The target is a DUF1840 domain-containing protein from Pseudomonadota.

Target sequence: MLVTFKCKACGNVLMFGDVARQMLSMMGHCENIPGALEAEEVPDALANLKAAAQKIHQDEQAMKNQGDNQQPETEVDDVGSLDYEPVVSLHTRATPLIEMLEIAARENCYVMWQEG

Starting minibinder sequence: MSRAEAERLIRKYEREGVRMARRQGKSPEKFRRRVEANRDMFLDEGISEAARRAAIMHILARQ

Predicted complex (target, then binder):
Amino acid sequence: MLVTFKCKACGNVLMFGDVARQMLSMMGHCENIPGALEAEEVPDALANLKAAAQKIHQDEQAMKNQGDNQQPETEVDDVGSLDYEPVVSLHTRATPLIEMLEIAARENCYVMWQEG
Amino acid sequence: MSRAEAERLIRKYEREGVRMARRQGKSPEKFRRRVEANRDMFLDEGISEAARRAAIMHILARQ
């Protein structure tokens, strides 16, 4: 399922529905699709999303800094499975929506989202 | 969807929201003012009927 976030002040942001629900939760919003943020809600939603995404990013960097000294060249973190499921950070996935919310907050615009 | 169709849907869901406001003990007059203040959000022709309803009902839920 694809979800589209829409704001009149910028281009659309698309993501899969499971990712979209995670974004809504990180924004402090209910996970209903379709849905909306009034312009007045956007600054708080932006702050929540940025804080949650930044914490995830910082935790990932802290773990990488600890691991850099170990240099696990023979890393087999997929031991028992040879499937390489790419793990895209929620921080990276959040970036386009953060940018939309920054524009929406600046322009005092609502944001809406819907399937499709 | 034409602007006229979007306006019809807004009136439809506003009426539904007024009925819900009364059942929930919320002010229908405040709800109508909030819907009018956000009219541009609901007139977006690129939004599905379900998204329009959800947006209008979000206004009510926040009261």
């Amino acid at each position: 399922m694809l979800v589209t976030f829409k704001c009149k002040a910028c281009g659309n942001v698309l993501m899969f529905g499971d990712v979209a629900r995670q974004m809504l939760s990180m924004m402090g919003h209910c996970e209903n699709i379709p849905g909306a943020l009034e312009a007045e809600e956007v600054p708080d939603a932006l702050a929540n999303l940025k804080a949650a995404a930044q914490k995830i990013h910082q935790d990932e960097q802290a773990m990488k800094n600890q691991g850099d000294n170990q240099q696990p060249e023979t890393e087999v973190d997929d031991v028992g499975s040879l499937d390489y499921e790419p793990v895209v950070s929620l921080h990276t996935r959040a970036t386009p929506l953060i940018e939309m919310l920054e524009i929406a907050a600046r322009e005092n615009c609502y944001v809406m989202w819907q399937e499709g | 969807m034409s602007r006229a169709e979007a306006e019809r849907l807004i009136r439809k869901y506003e009426r539904e929201g007024v009925r819900m406001a009364r059942r929930q003990g919320k002010s229908p007059e405040k709800f109508r003012r909030r819907v009018e203040a956000n009219r541009d959000m609901f007139l977006d022709e690129g939004i599905s009927e379900a998204a329009r309803r959800a947006a209008i009902m979000h206004i009510l839920a926040r009261q």

All structures and binding effects are predicted from modelled interfaces, not measured.

## Candidate 1: D44E+M57A

Binder loop residue D44 grazes target Y110, while M57 in helix 3 has no consistent target contact. The variant is predicted to engage the target more strongly than the starting design and becomes the template for further mutations. E44 packs against and hydrogen-bonds to target Y110. Binder N38 and D40 gain hydrogen bonds to target E38 and Y110, respectively, although binder R62 stops packing against E38. Glutamate's longer reach may help, but neither mutation is tested alone.

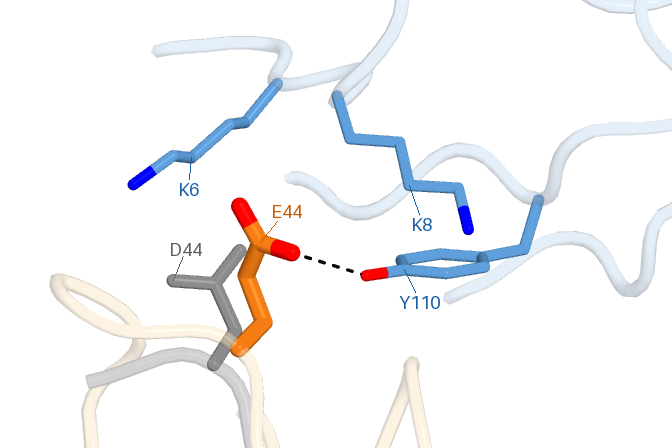
D44E with target K6, K8 and Y110, showing the old side chain in gray, the new one in orange and target residues in blue. The close-ups each come from a single predicted structure, whose polar contacts are dashed; the description keeps to bonds found in a majority of the models.

## Candidate 2: R34M+I47M

R34 in binder helix 2 forms salt bridges with target E38 and E40, and loop residue I47 rests against target K6 and M112. Set against the template, the variant is a far weaker predicted binder. It has no reliable modelled placement, possibly because methionine cannot replace the charge pairing, though either mutation could be responsible.

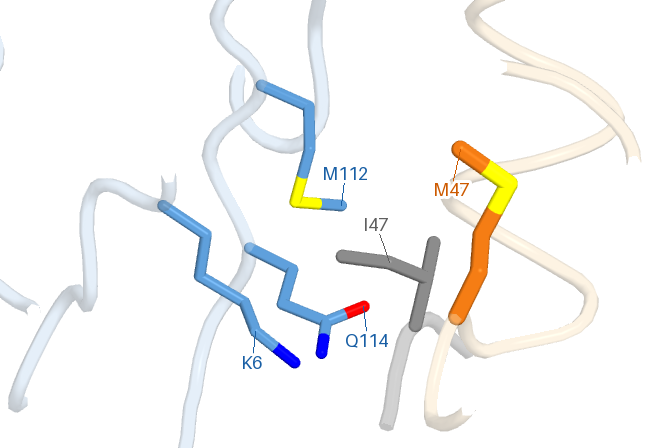
I47M with target K6, M112 and Q114.

## Candidate 3: I59R

I59 in binder helix 3 lies against target E38. With I59R, predicted affinity drops sharply, and no dependable binding mode emerges. Although arginine could in principle pair with glutamate, this position may need a compact hydrophobic side chain.

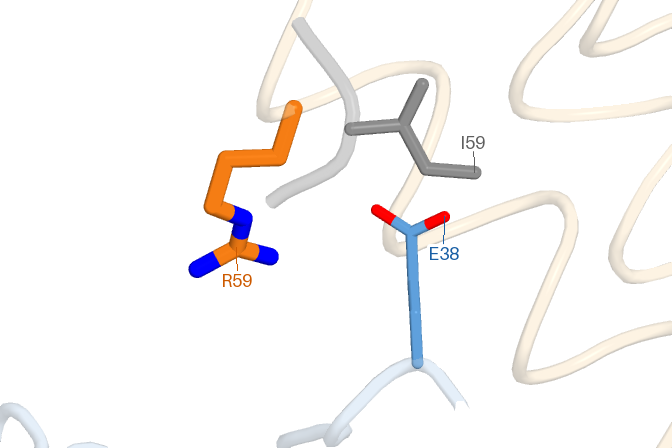
I59R laid onto the template's pose, with target E38.

## Candidate 4: D40L+R62K

D40 in binder helix 2 forms a salt bridge with target K8 and a backbone hydrogen bond to target Y110. R62 in helix 3 pairs with target E38, E40 and E41. The binder bearing D40L+R62K is predicted to underperform the template by a wide margin. Its placement is uncertain, plausibly because one charge pair is removed and another altered.

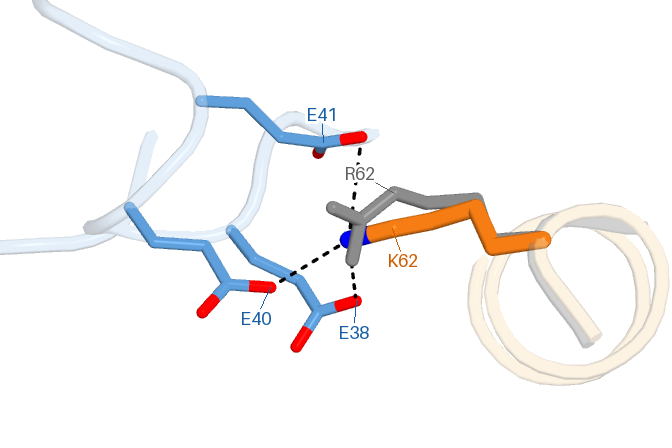
R62K with target E38, E40 and E41.

## Candidate 5: S48V+R62W

Binder loop residue S48 hydrogen-bonds to target Q114 through both backbone and side chain, while R62 bridges target E38, E40 and E41. The computed verdict is strongly detrimental, with no well-defined complex. Losing serine's hydroxyl, arginine's charge or both could explain this.

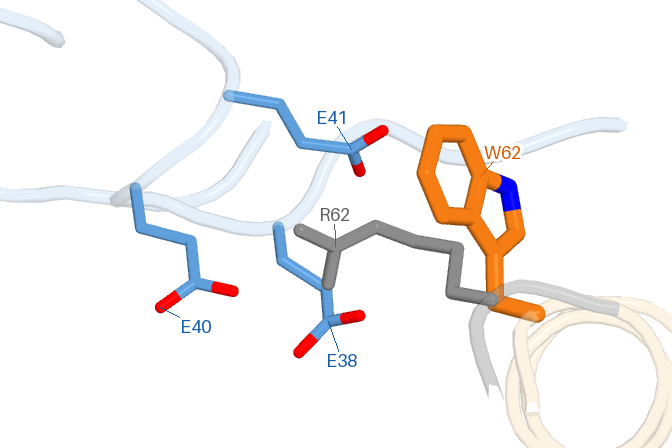
R62W laid onto the template's pose, with target E38, E40 and E41.

## Candidate 6: I47E+H58V

Binder I47 touches target K6 and M112. H58 in helix 3 packs against target H29 and E41 and hydrogen-bonds to E41 and the backbone of target A36. Predicted affinity after I47E+H58V is greatly reduced, and the binder cannot be placed with confidence. Glutamate may be a poor neighbor for hydrophobic M112, and valine cannot supply histidine's hydrogen bonds.

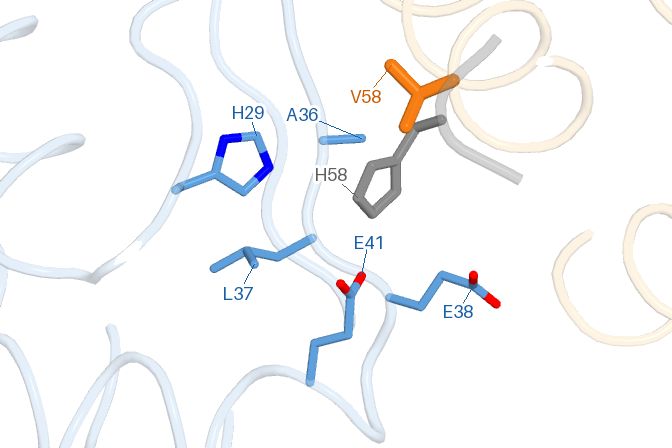
H58V laid onto the template's pose, with target H29, A36, L37, E38 and E41.

## Candidate 7: R34K+G46D

Binder R34 pairs with target E38 and E40, and the backbone of loop residue G46 hydrogen-bonds to target Q114. The variant is predicted to engage the target more strongly than the template and replaces it. K34 keeps both salt bridges and D46 keeps the backbone bond, so the contacts do not explain the gain.

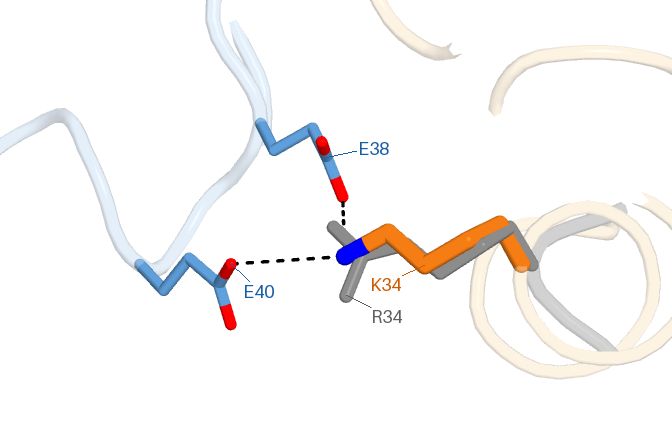
R34K with target E38 and E40.

## Candidate 8: K34Y+E44K

Binder K34 bridges target E38 and E40, while E44 hydrogen-bonds to target Y110. Compared with the template, the variant is a much weaker binder in the prediction. No credible arrangement is found. Tyrosine removes a positive charge beside the target's glutamates, and the new lysine may be repelled by nearby target K8.

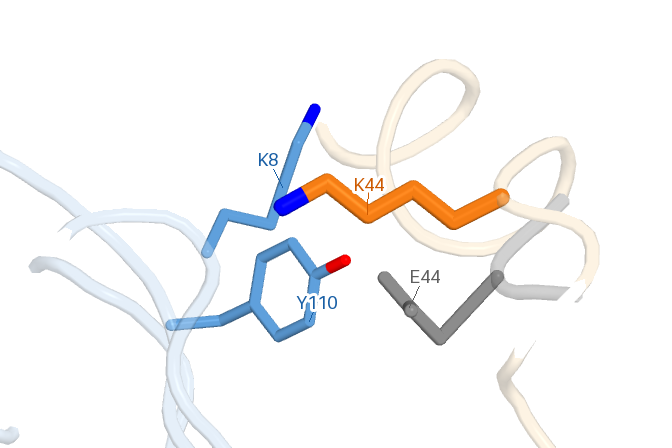
E44K laid onto the template's pose, with target K8 and Y110.

## Candidate 9: R52I

R52 in binder helix 3 makes no lasting contact with the target. With R52I, predicted affinity climbs substantially, and the variant becomes the template. I52 also stays off the interface, but binder M41 gains packing against target A36, while E44 packs against target Y110 and hydrogen-bonds to the backbone of target K8. The effect appears indirect, perhaps arising from altered packing within the binder.

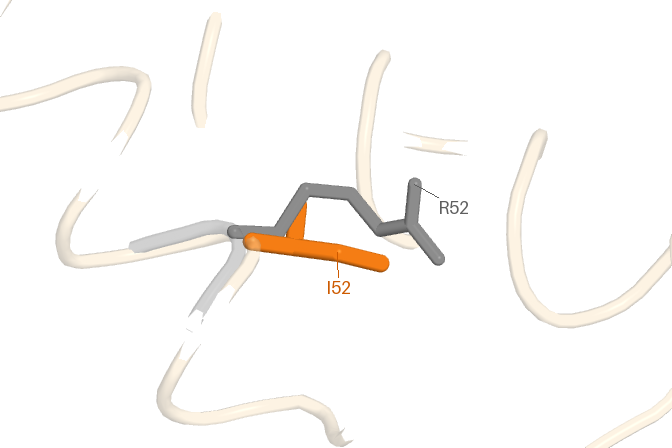
R52I, with no target residue close enough to draw.

## Candidate 10: N38Y+R62K

N38 in binder helix 2 touches and hydrogen-bonds to target E38, and R62 forms salt bridges with target E38 and E41. The binder bearing N38Y+R62K is predicted to fall far short of the template. Y38 lies against target Y110 and M112 instead, and K62 pairs only with E41. Binder M41 and F42 find new packing, but E44 loses its hydrogen bonds. The added packing apparently cannot offset the lost polar contacts.

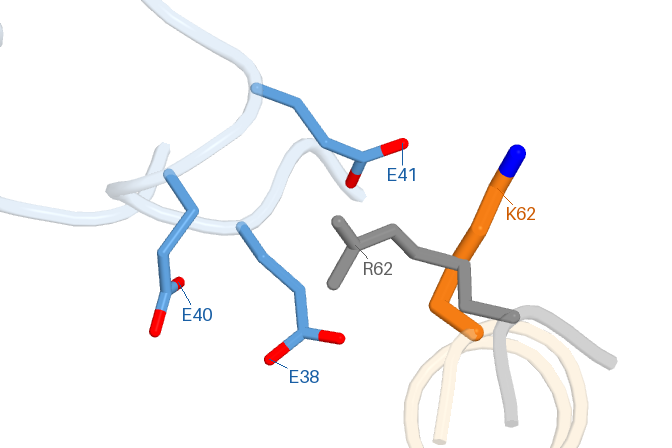
R62K with target E38, E40 and E41.

## Candidate 11: A6K+K34R

A6 in binder helix 1 has no regular target contact, whereas K34 pairs with target E38 and E40. The computed effect is inconsequential, and the template stays. R34 bridges only E38, binder E44 loses its bond to the target K8 backbone, and binder R62 stops packing against E38. These losses do not explain the level outcome.

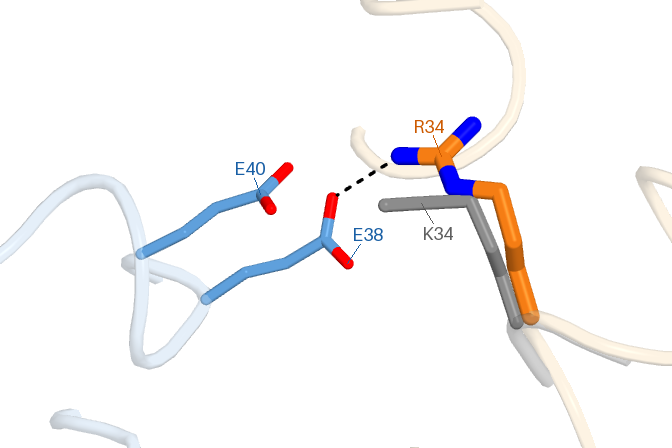
K34R with target E38 and E40.

## Candidate 12: K34R+M41F

Binder K34 bridges target E38 and E40, and M41 in helix 2 nestles against target A36, Y110 and M112. Modelled affinity after K34R+M41F is much reduced, with no trustworthy bound structure. A rigid ring may fit poorly where flexible methionine sits, although K34R may contribute.

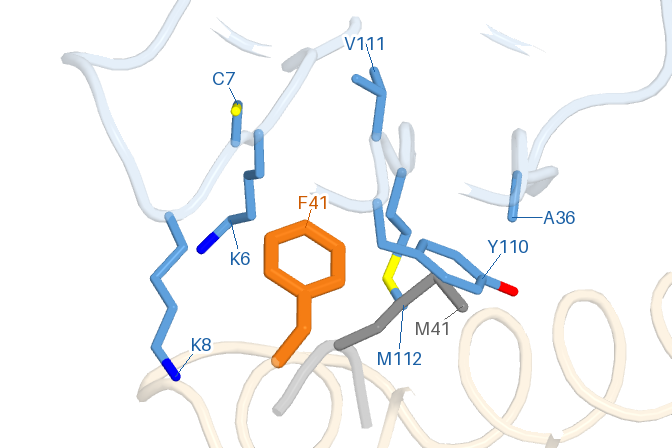
M41F with surrounding target residues, including A36, Y110 and M112.

## Candidate 13: K34R

Binder K34, the partner of target E38 and E40, now changes alone. The variant is predicted to engage the target less strongly than the template. R34 retains only the E38 salt bridge, suggesting that lysine better serves both glutamates here. The preference seems to depend on context, since arginine reaches both in an earlier template and carries no evident cost alongside A6K.

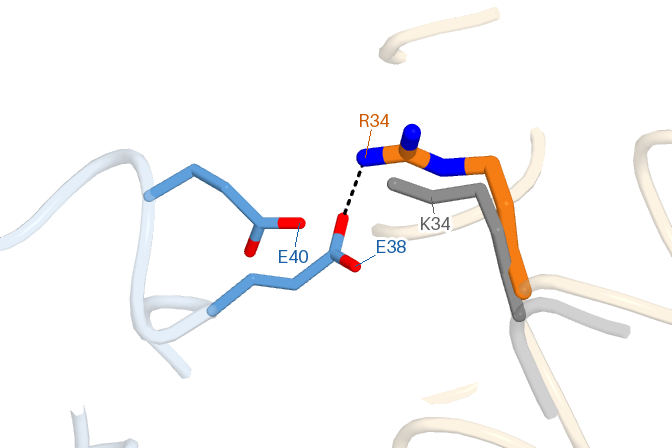
K34R with target E38 and E40.

## Candidate 14: E45D

Binder loop residue E45 hydrogen-bonds through its backbone to target K6. Set against the template, the variant is an equivalent predicted binder and is not carried forward. D45 keeps the bond, which probably depends little on side-chain length.

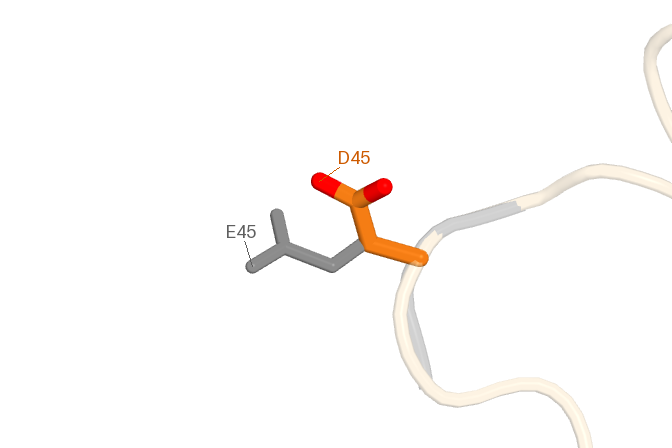
E45D, with no target residue near enough to draw.

## Candidate 15: M41N+S48Q

Binder M41 contacts target A36, Y110 and M112, and S48 hydrogen-bonds to target Q114. With M41N+S48Q, expected affinity falls steeply, leaving the binding mode unresolved. Short, polar asparagine probably covers the hydrophobic patch poorly, and glutamine may be too long to reproduce serine's side-chain bond.

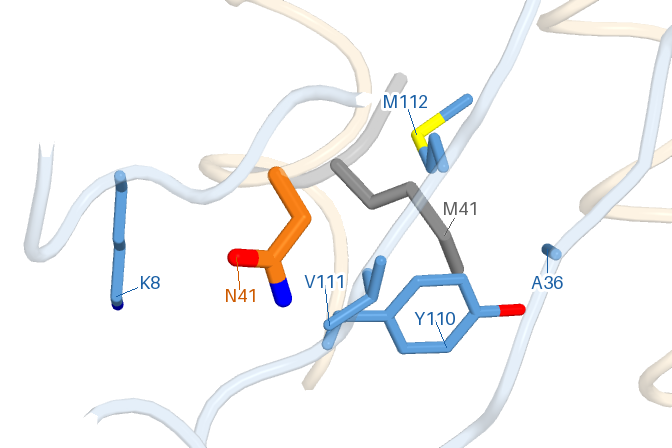
M41N with target K8, A36, Y110, V111 and M112.

## Candidate 16: K34R+I47L

Binder K34 pairs with target E38 and E40, while I47 sits against target M112. The binder bearing K34R+I47L is predicted to underperform the template greatly. R34 bridges only E38, and L47 touches target K6 and M112. Binder H58 gains packing against target A36 as M41 loses it, and binder N38 and E44 lose hydrogen bonds to target E38 and K8, respectively. The decline exceeds that of K34R alone, suggesting that leucine's different branching disturbs neighboring contacts.

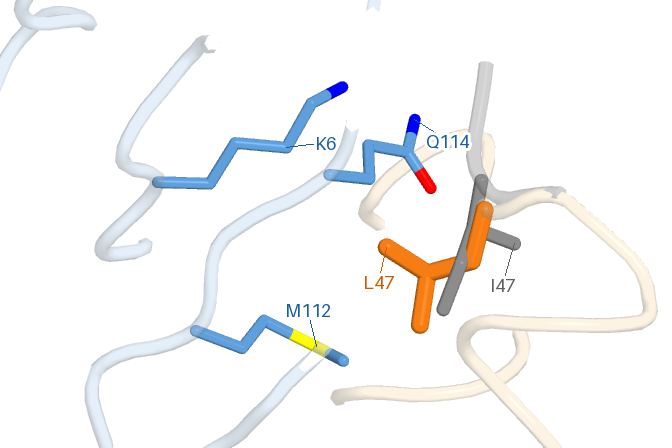
I47L with target K6, M112 and Q114.

## Final design and interface preferences

The best design is candidate 9, which carries R34K+D44E+G46D+R52I+M57A and is predicted to bind far better than the start, through a confidently modelled interface.

Final sequence: MSRAEAERLIRKYEREGVRMARRQGKSPEKFRRKVEANRDMFLEEDISEAAIRAAIAHILARQ

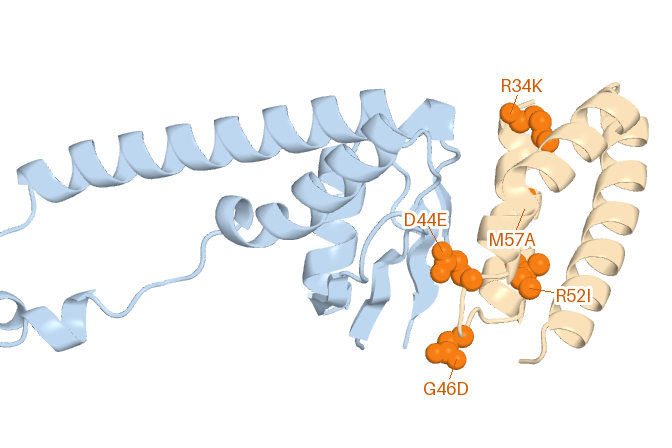
The final complex, with the target in pale blue, the binder in pale orange and side chains that differ from the start as orange spheres.

The predictions favor positive charges and hydrogen-bond donors facing target E38, E40 and E41, supplied by binder K34, N38, H58 and R62, with hydrophobic I59 alongside. They favor flexible, nonpolar M41 against target A36, Y110 and M112, and β-branched I47 against M112. Acidic binder D40 and E44 engage the region around target K8 and Y110. Binder positions 45, 46 and 48 provide backbone hydrogen bonds to target K6 or Q114, supplemented by the S48 hydroxyl, and the small binder residues A50, A51 and A54 cover target P34. Away from the interface, isoleucine is favored over arginine at binder position 52.

The predictions disfavor arginine at binder position 59 and, in the final context, at 34. They also disfavor variants that remove the charge at 34 or 40, reverse it at 44, or replace N38, M41, I47, S48, H58 or R62, although these mutations occur only in pairs and their individual costs remain uncertain.